Biochemist: The target is a thermonuclease family protein from Cyanophyceae.

Target sequence: MPAGDEPMTDLSKCVFGKVTKIFDGDTFSFEVLRQGENLDFPGIEGLIRIRIACIDTPETKQGAIAHQAKNMLTRLVSDHNNHLWIEPSGKSHDRIVAWVFGKNPHEEHITDLGKVLVLTGQAKVLYNHLNDYPNKWESYIKAQAEAQLKRRGIWSKDCIEPDTFKILQRLWRCEDLLKEHRIEF

Starting binder sequence: GLTEKEMLERLLTRMIIELLRAILEKQGKATPANIQRMADKVEAMNPVELQERLEAMTKQERVDYAKSLI

The predicted pose of the binder on its target:
Amino acid sequence: MPAGDEPMTDLSKCVFGKVTKIFDGDTFSFEVLRQGENLDFPGIEGLIRIRIACIDTPETKQGAIAHQAKNMLTRLVSDHNNHLWIEPSGKSHDRIVAWVFGKNPHEEHITDLGKVLVLTGQAKVLYNHLNDYPNKWESYIKAQAEAQLKRRGIWSKDCIEPDTFKILQRLWRCEDLLKEHRIEF
Amino acid sequence: GLTEKEMLERLLTRMIIELLRAILEKQGKATPANIQRMADKVEAMNPVELQERLEAMTKQERVDYAKSLI
């Protein structure tokens, strides 16, 4: 098992609510419908603004790429009937910084919306912030590495530095070796 | 904080450790002490160069290599 492989969030500890407006690819308005069990985080009531933790999306004034990020978030939210769970991690000005999850009634798994935005190339990881979350950063960095290797979204036109690209290739090939050695499990 | 390159290198190091741990587990040698000794050695190495070496090895050579680190 990879280090820090503790990805499942206990939704009972998350705040459940409804998305009422999407501003851009990483910011939306959220009406709180149910508090998380034993949550000790002030200001989580009524209508709040959520900033998705540890990722950054292009600002709307950056044109088509920013619209793509907002459109992806809108689709993800709509796929969950505009109802999400959030895990607050901080505050930034007038916004609650939070991890954001969706779960459909017909699915067993929980979707981390921020990670999907990274995986699809619609968001970049904020490395300096992610360092504070050792249980999350490996899966986020791996998601970004895949988006970069596949040249998705933001990465479709960027020139990836040769040293960075070499590391990305090594990550991919190392995963292949791991699969080779785990085939009989 | 860490640069993108440093974060990616740390991720690669962790993936190499997981690869070698999985190998040692199949060999019945994945005790906490063995894993820590292997991890300490791998963390001192250049992960790009180490991954290149491991890729060039046969499956049996990787088993032998993993055992040599404990």

All structures and binding outcomes here are computed predictions, not assay results.

What does L54I do to the binder?

Structural biologist: Predicted binding is essentially unchanged. Leucine and isoleucine at this helix 3 position both only graze the target's Leu177, so their shape probably matters little. The starting design remains the running best.

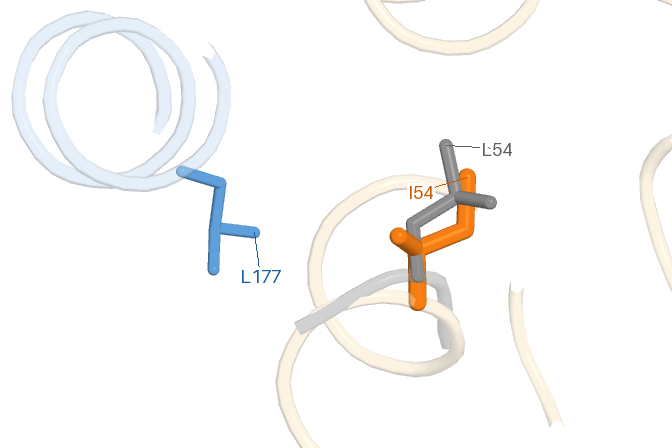
L54I beside target Leu177, with the old side chain gray, the new one orange and target residues blue. Here and below, any dashes link polar atoms that lie close in one sampled model; the text goes by what most predictions agree on, which may be fewer bonds.

Biochemist: What about V48A/Q51M, also in helix 3?

Structural biologist: It ranks better and becomes the running best. Ala48 still touches target Arg170 but loses Lys166. Met51 gives up glutamine's hydrogen bond to Arg170, stays against Arg170 and Cys174, and also reaches the target's Arg173 and Leu177. Since the substitutions arrive together, neither can take the credit alone.

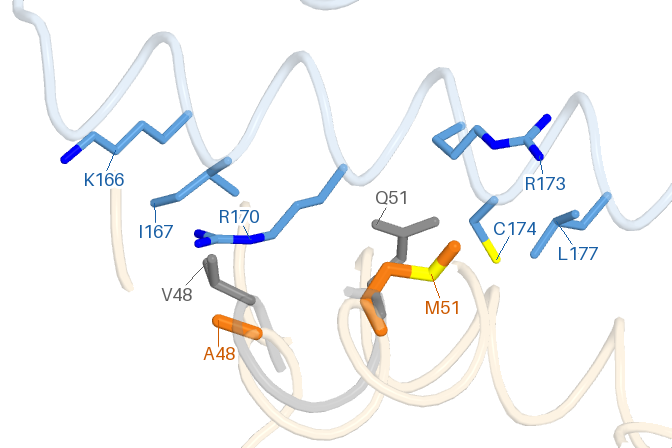
V48A/Q51M with target Lys166, Arg170, Arg173, Cys174 and Leu177.

Biochemist: And L8Y, in helix 1?

Structural biologist: Predicted affinity is higher, and Tyr8 is carried forward. Leucine touches the target's Ile141, Ile167 and Leu168. Tyrosine keeps those, adds Ala145, Thr164 and Leu171, and hydrogen bonds to Gln144 and Gln148. The site seems to suit a large ring that covers nonpolar surface while presenting a hydroxyl to the glutamines.

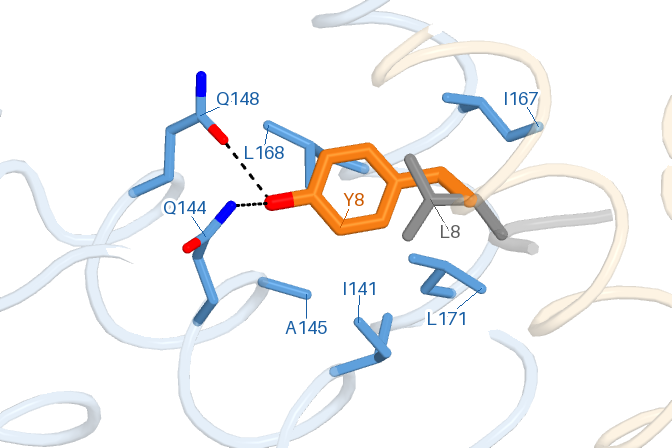
L8Y among target Ile141, Gln144, Ala145, Gln148, Ile167, Leu168 and Leu171.

Biochemist: How does E4Y/L12W fare?

Structural biologist: It ranks far worse and is dropped. In helix 1 of the running best, Glu4 hydrogen bonds to target Tyr127, and Leu12 lies against target Ile167, Arg170 and Leu171. The variant cannot be placed reliably, so its contacts are unknown. Bulky rings may crowd the interface, but either substitution could be responsible.

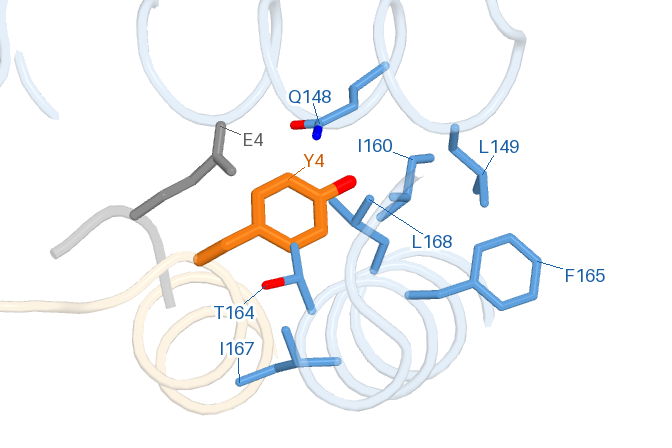
E4Y, with the variant laid onto the earlier design's pose, near target Gln148, Thr164, Phe165 and Leu168.

Biochemist: What happens with M51L?

Structural biologist: It scores about level with the running best, so Met51 stays. Leucine keeps the target's Arg170 and Cys174 but loses Arg173 and Leu177, suggesting that methionine's extra reach is worth little.

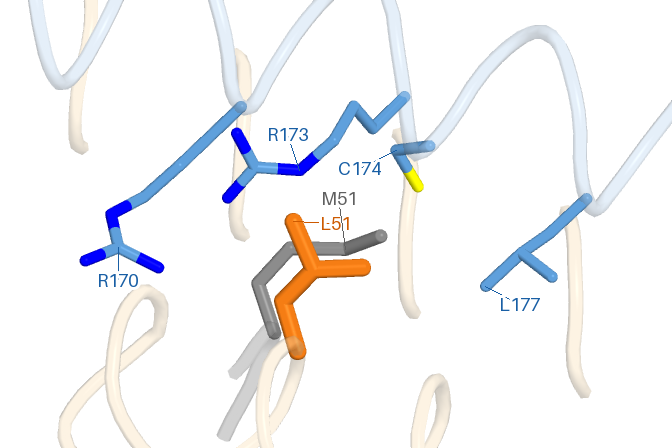
M51L with target Arg170, Arg173, Cys174 and Leu177.

Biochemist: And E18V/M51Q?

Structural biologist: Predicted binding is reduced, and neither is kept. In helix 1, Glu18 touches target Leu178 and forms a salt bridge with Arg182, whereas Val18 meets Phe185 instead. Gln51 regains its hydrogen bond to target Arg170 but loses Arg173, Cys174 and Leu177. This variant cannot tell us which loss matters.

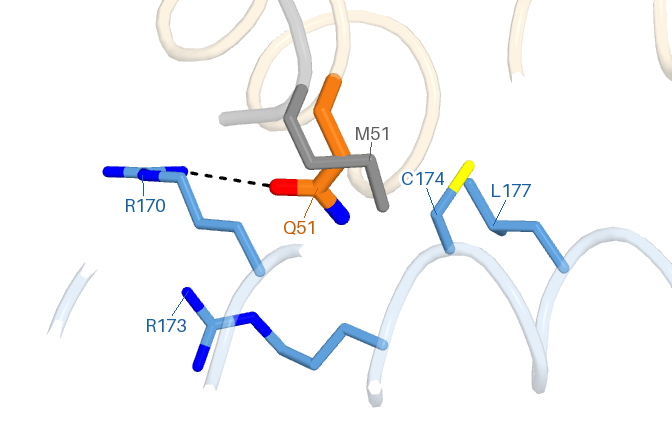
M51Q, from E18V/M51Q, with target Arg170, Arg173, Cys174 and Leu177.

Biochemist: What does K59I do in helix 4?

Structural biologist: The ranking hardly moves, and Lys59 stays. Isoleucine gives up a salt bridge with target Glu184, remains against His181 and picks up Glu180 and Phe185. The exchange may be even, or the position may simply contribute little.

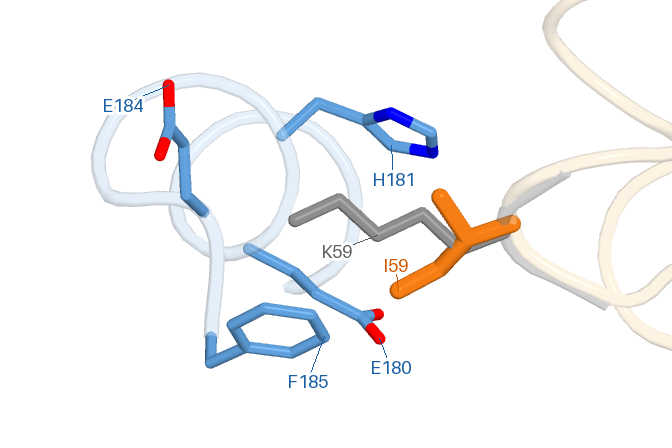
K59I near target Glu180, His181, Glu184 and Phe185.

Biochemist: What about E18V by itself?

Structural biologist: Predicted affinity is about the same, so Glu18 is retained. Valine here keeps contact with target Leu178 while losing the Arg182 salt bridge. Losing that bridge alone therefore seems insufficient to explain the decline with E18V/M51Q.

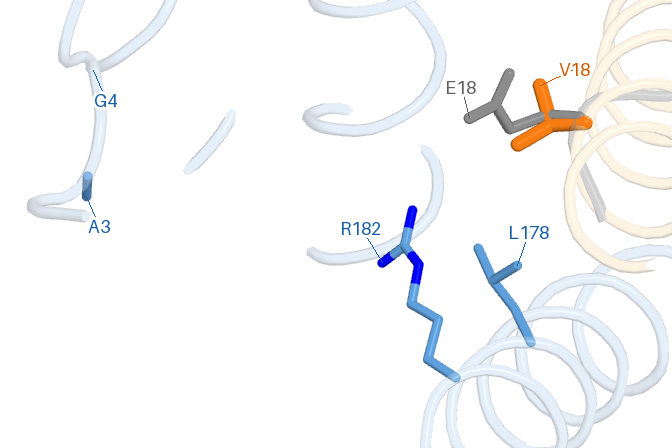
E18V with target Leu178 and Arg182.

Biochemist: How does M7L/E55W compare?

Structural biologist: It scores below the running best and is set aside. Leu7, in helix 1, touches the same target residues as methionine: Tyr127, Trp137 and Ile141. Trp55, in helix 3, lies against target Arg173 and Leu177 but cannot make glutamate's salt bridge with Arg173. That lost charge pair is a plausible cost, though a poorer fit of Leu7 is also possible.

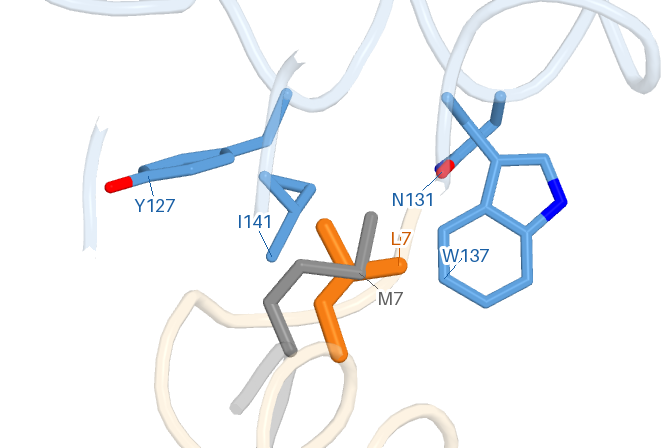
M7L with target Tyr127, Asn131, Trp137 and Ile141.

Biochemist: And E4D?

Structural biologist: This substitution is predicted to stabilize the complex, and it joins the running best. The shorter aspartate keeps the hydrogen bond to target Tyr127 but no longer rests against that residue, while the binder's Leu2 now does. A local adjustment may help, although the contacts don't clearly explain the gain.

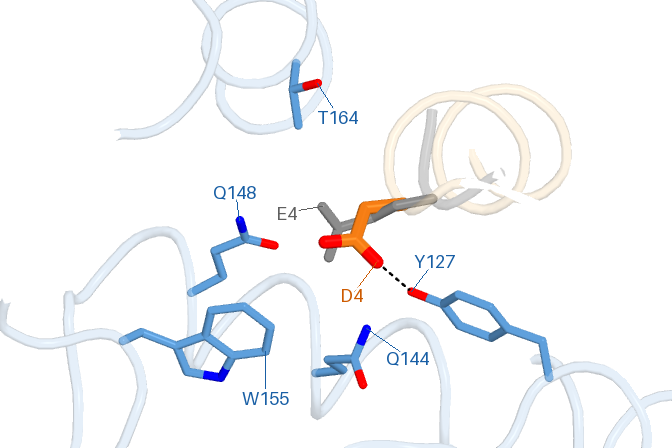
E4D with target Tyr127, Gln144, Gln148, Trp155 and Thr164.

Biochemist: What comes of E52Y, in helix 3?

Structural biologist: It ranks about equally, so Glu52 stays. Tyrosine replaces a salt bridge to target Arg170 with a hydrogen bond and close contact to the same residue. The arginine apparently accepts either partner.

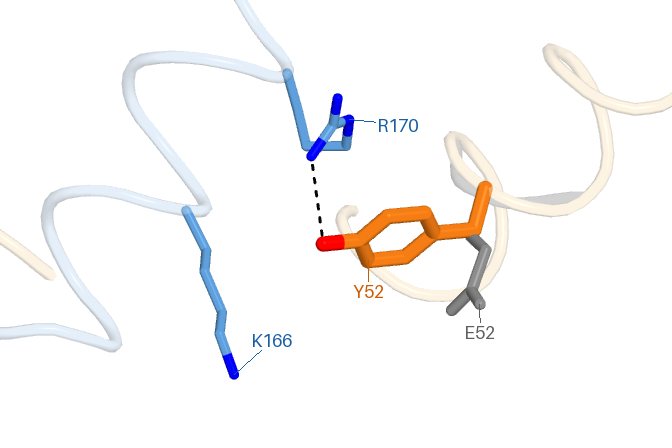
E52Y beside target Lys166 and Arg170.

Biochemist: And I23Q/K59E?

Structural biologist: There is no appreciable change in predicted binding, and neither is adopted. In helix 1, Gln23 hydrogen bonds to target His181, which isoleucine leans against. Glu59 loses lysine's hydrogen bond to the backbone of target Glu180 and only brushes His181. This end of the interface looks tolerant.

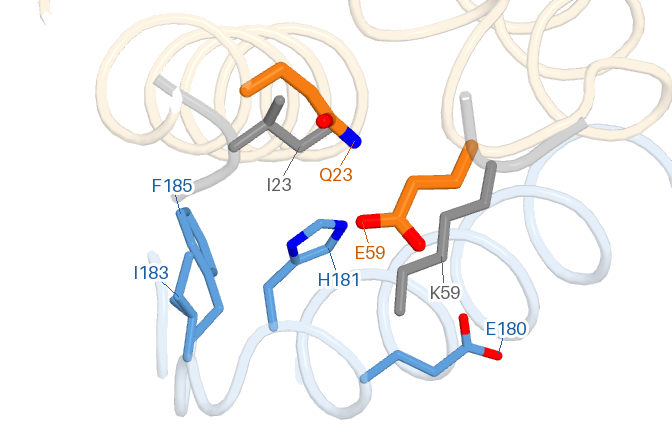
I23Q/K59E with target Glu180, His181, Ile183 and Phe185.

Biochemist: What does L11E do in helix 1?

Structural biologist: Predicted affinity is far lower, so Leu11 stays. Leucine nestles among the target's Trp137, Glu138, Ile141, Lys142 and Leu171. Glutamate hydrogen bonds to Trp137 and still touches Ile141 and Leu171, but loses the others. The likely penalty is burying a negative charge in a largely nonpolar site, close to the target's own Glu138.

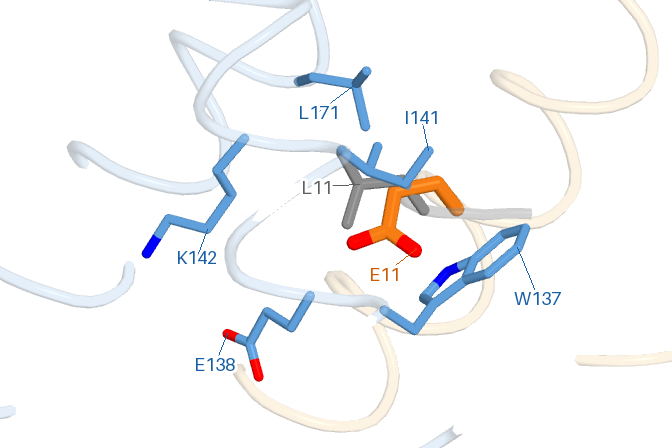
L11E among target Trp137, Glu138, Ile141, Lys142 and Leu171.

Biochemist: How about M51Q alone?

Structural biologist: It scores much like the running best, which keeps Met51. Glutamine trades contact with target Arg173 and Leu177 for a hydrogen bond to Arg170. This cautions against crediting methionine for the V48A/Q51M gain. It also suggests that E18V and M51Q cost something only together, although that pair has Glu4 rather than Asp4 in its background.

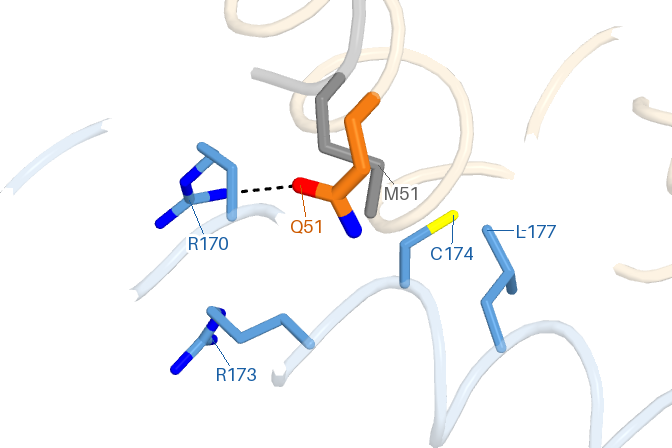
M51Q with target Arg170, Arg173, Cys174 and Leu177.

Biochemist: And L11E/I23Y?

Structural biologist: It is predicted to destabilize the complex greatly and is discarded. Of leucine's target neighbors, Glu11 retains only Leu171, while Tyr23 touches target His181 as isoleucine does. Since L11E alone causes a large drop, it probably accounts for this one.

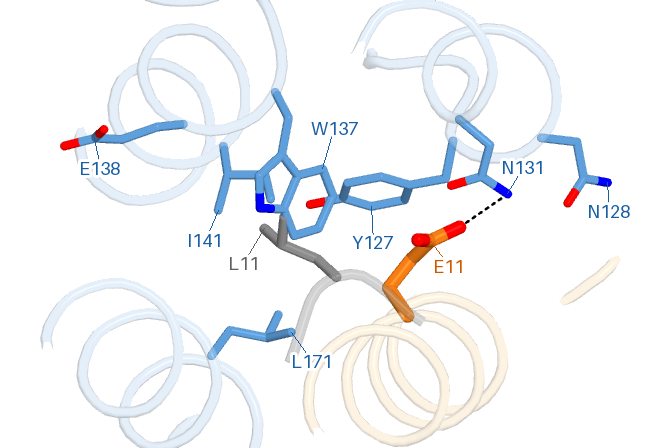
L11E, from L11E/I23Y, with target Trp137, Glu138, Ile141 and Leu171.

Biochemist: What about L11Y/I23H?

Structural biologist: That variant ranks worse, and the running best stands. Tyr11 meets the same target residues as leucine, and His23 stays against target His181, though the binder's Leu19 loses its contact there. Tyrosine may be too large or polar for position 11, but its effect cannot be separated from that of His23.

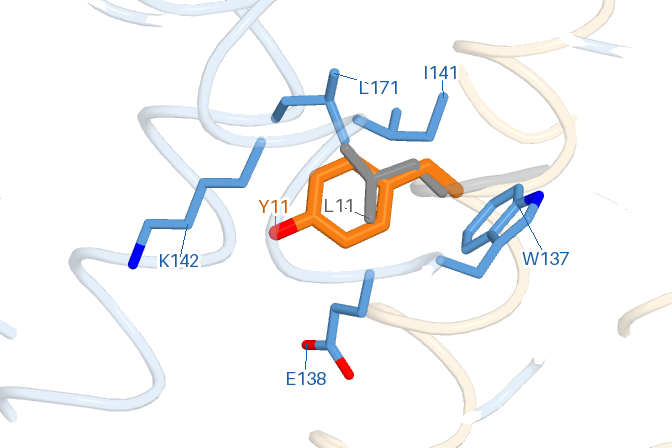
L11Y among target Trp137, Glu138, Ile141, Lys142 and Leu171.

Biochemist: How does K5Y, early in helix 1, fare?

Structural biologist: Predicted binding holds steady, and Lys5 remains. Tyrosine loses the salt bridge with target Asp163 but still touches it and adds Ile167. The extra nonpolar contact may offset the lost charge pair.

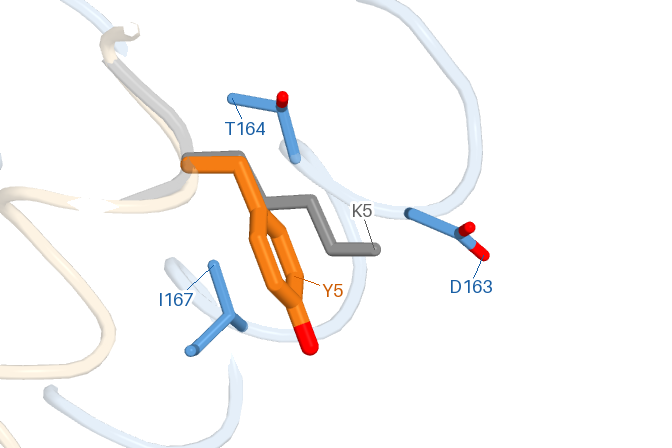
K5Y near target Asp163, Thr164 and Ile167.

Biochemist: And K26I, at the other end of that helix?

Structural biologist: It ranks about the same and is not carried forward. Lysine hydrogen bonds to the target backbone at His181 and Ile183, while isoleucine scarcely reaches His181. Those bonds probably add little, perhaps because water competes for them.

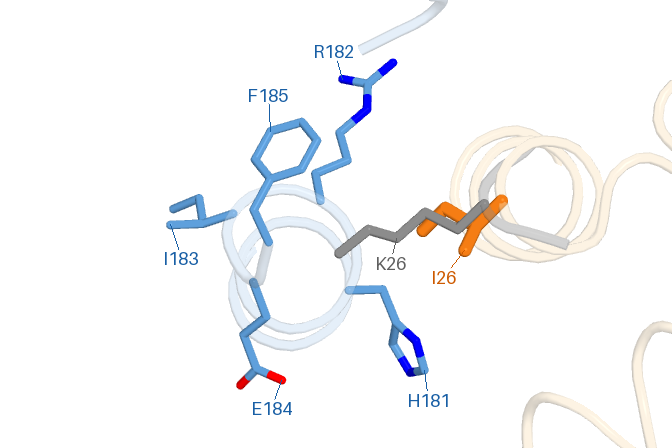
K26I with target His181, Arg182, Ile183, Glu184 and Phe185.

Biochemist: Which design is best overall?

Structural biologist: The one carrying E4D/L8Y/V48A/Q51M. It ranks far better than the start, and its interface is predicted with confidence.

Its sequence: GLTDKEMYERLLTRMIIELLRAILEKQGKATPANIQRMADKVEAMNPAELMERLEAMTKQERVDYAKSLI

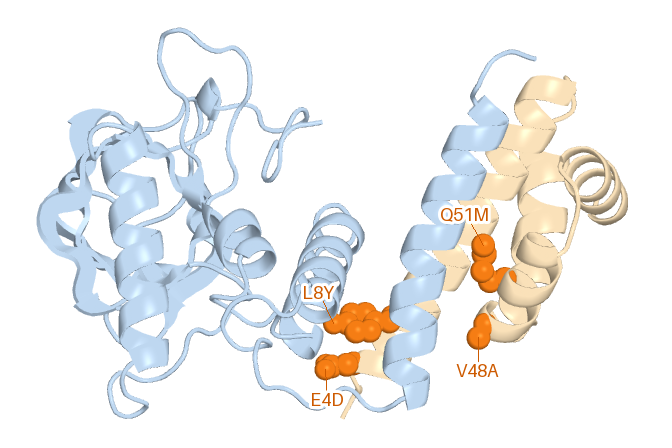
The whole final complex, with the target pale blue, the binder pale orange and the side chains changed by E4D/L8Y/V48A/Q51M as orange spheres.

Biochemist: So what does this target want from a binder?

Structural biologist: The predictions favor a largely nonpolar face on helix 1. The clearest preferences are Tyr8, which combines hydrophobic contact with hydrogen bonds to target Gln144 and Gln148, and Leu11, an aliphatic side chain among target Trp137, Ile141 and Leu171. A short acidic residue is favored at position 4, beside target Tyr127. The binder's Met7, Leu12, Met15 and Leu19 complete that face, though no variant isolates their contributions.

Helix 3 meets target Arg170 and Arg173 with the acidic Glu52 and Glu55. Ala48 and Met51 are favored as a pair, but position 51 also accepts leucine or glutamine, and 52 accepts tyrosine. Binder positions 5, 18, 23, 26, 54 and 59 each tolerate a substitution without gaining from it.

Above all, the predictions argue against glutamate at position 11 and the bulky pair E4Y/L12W. They also disfavor L11Y/I23H, M7L/E55W and E18V/M51Q, the last a warning that substitutions tolerated separately may lower predicted affinity together.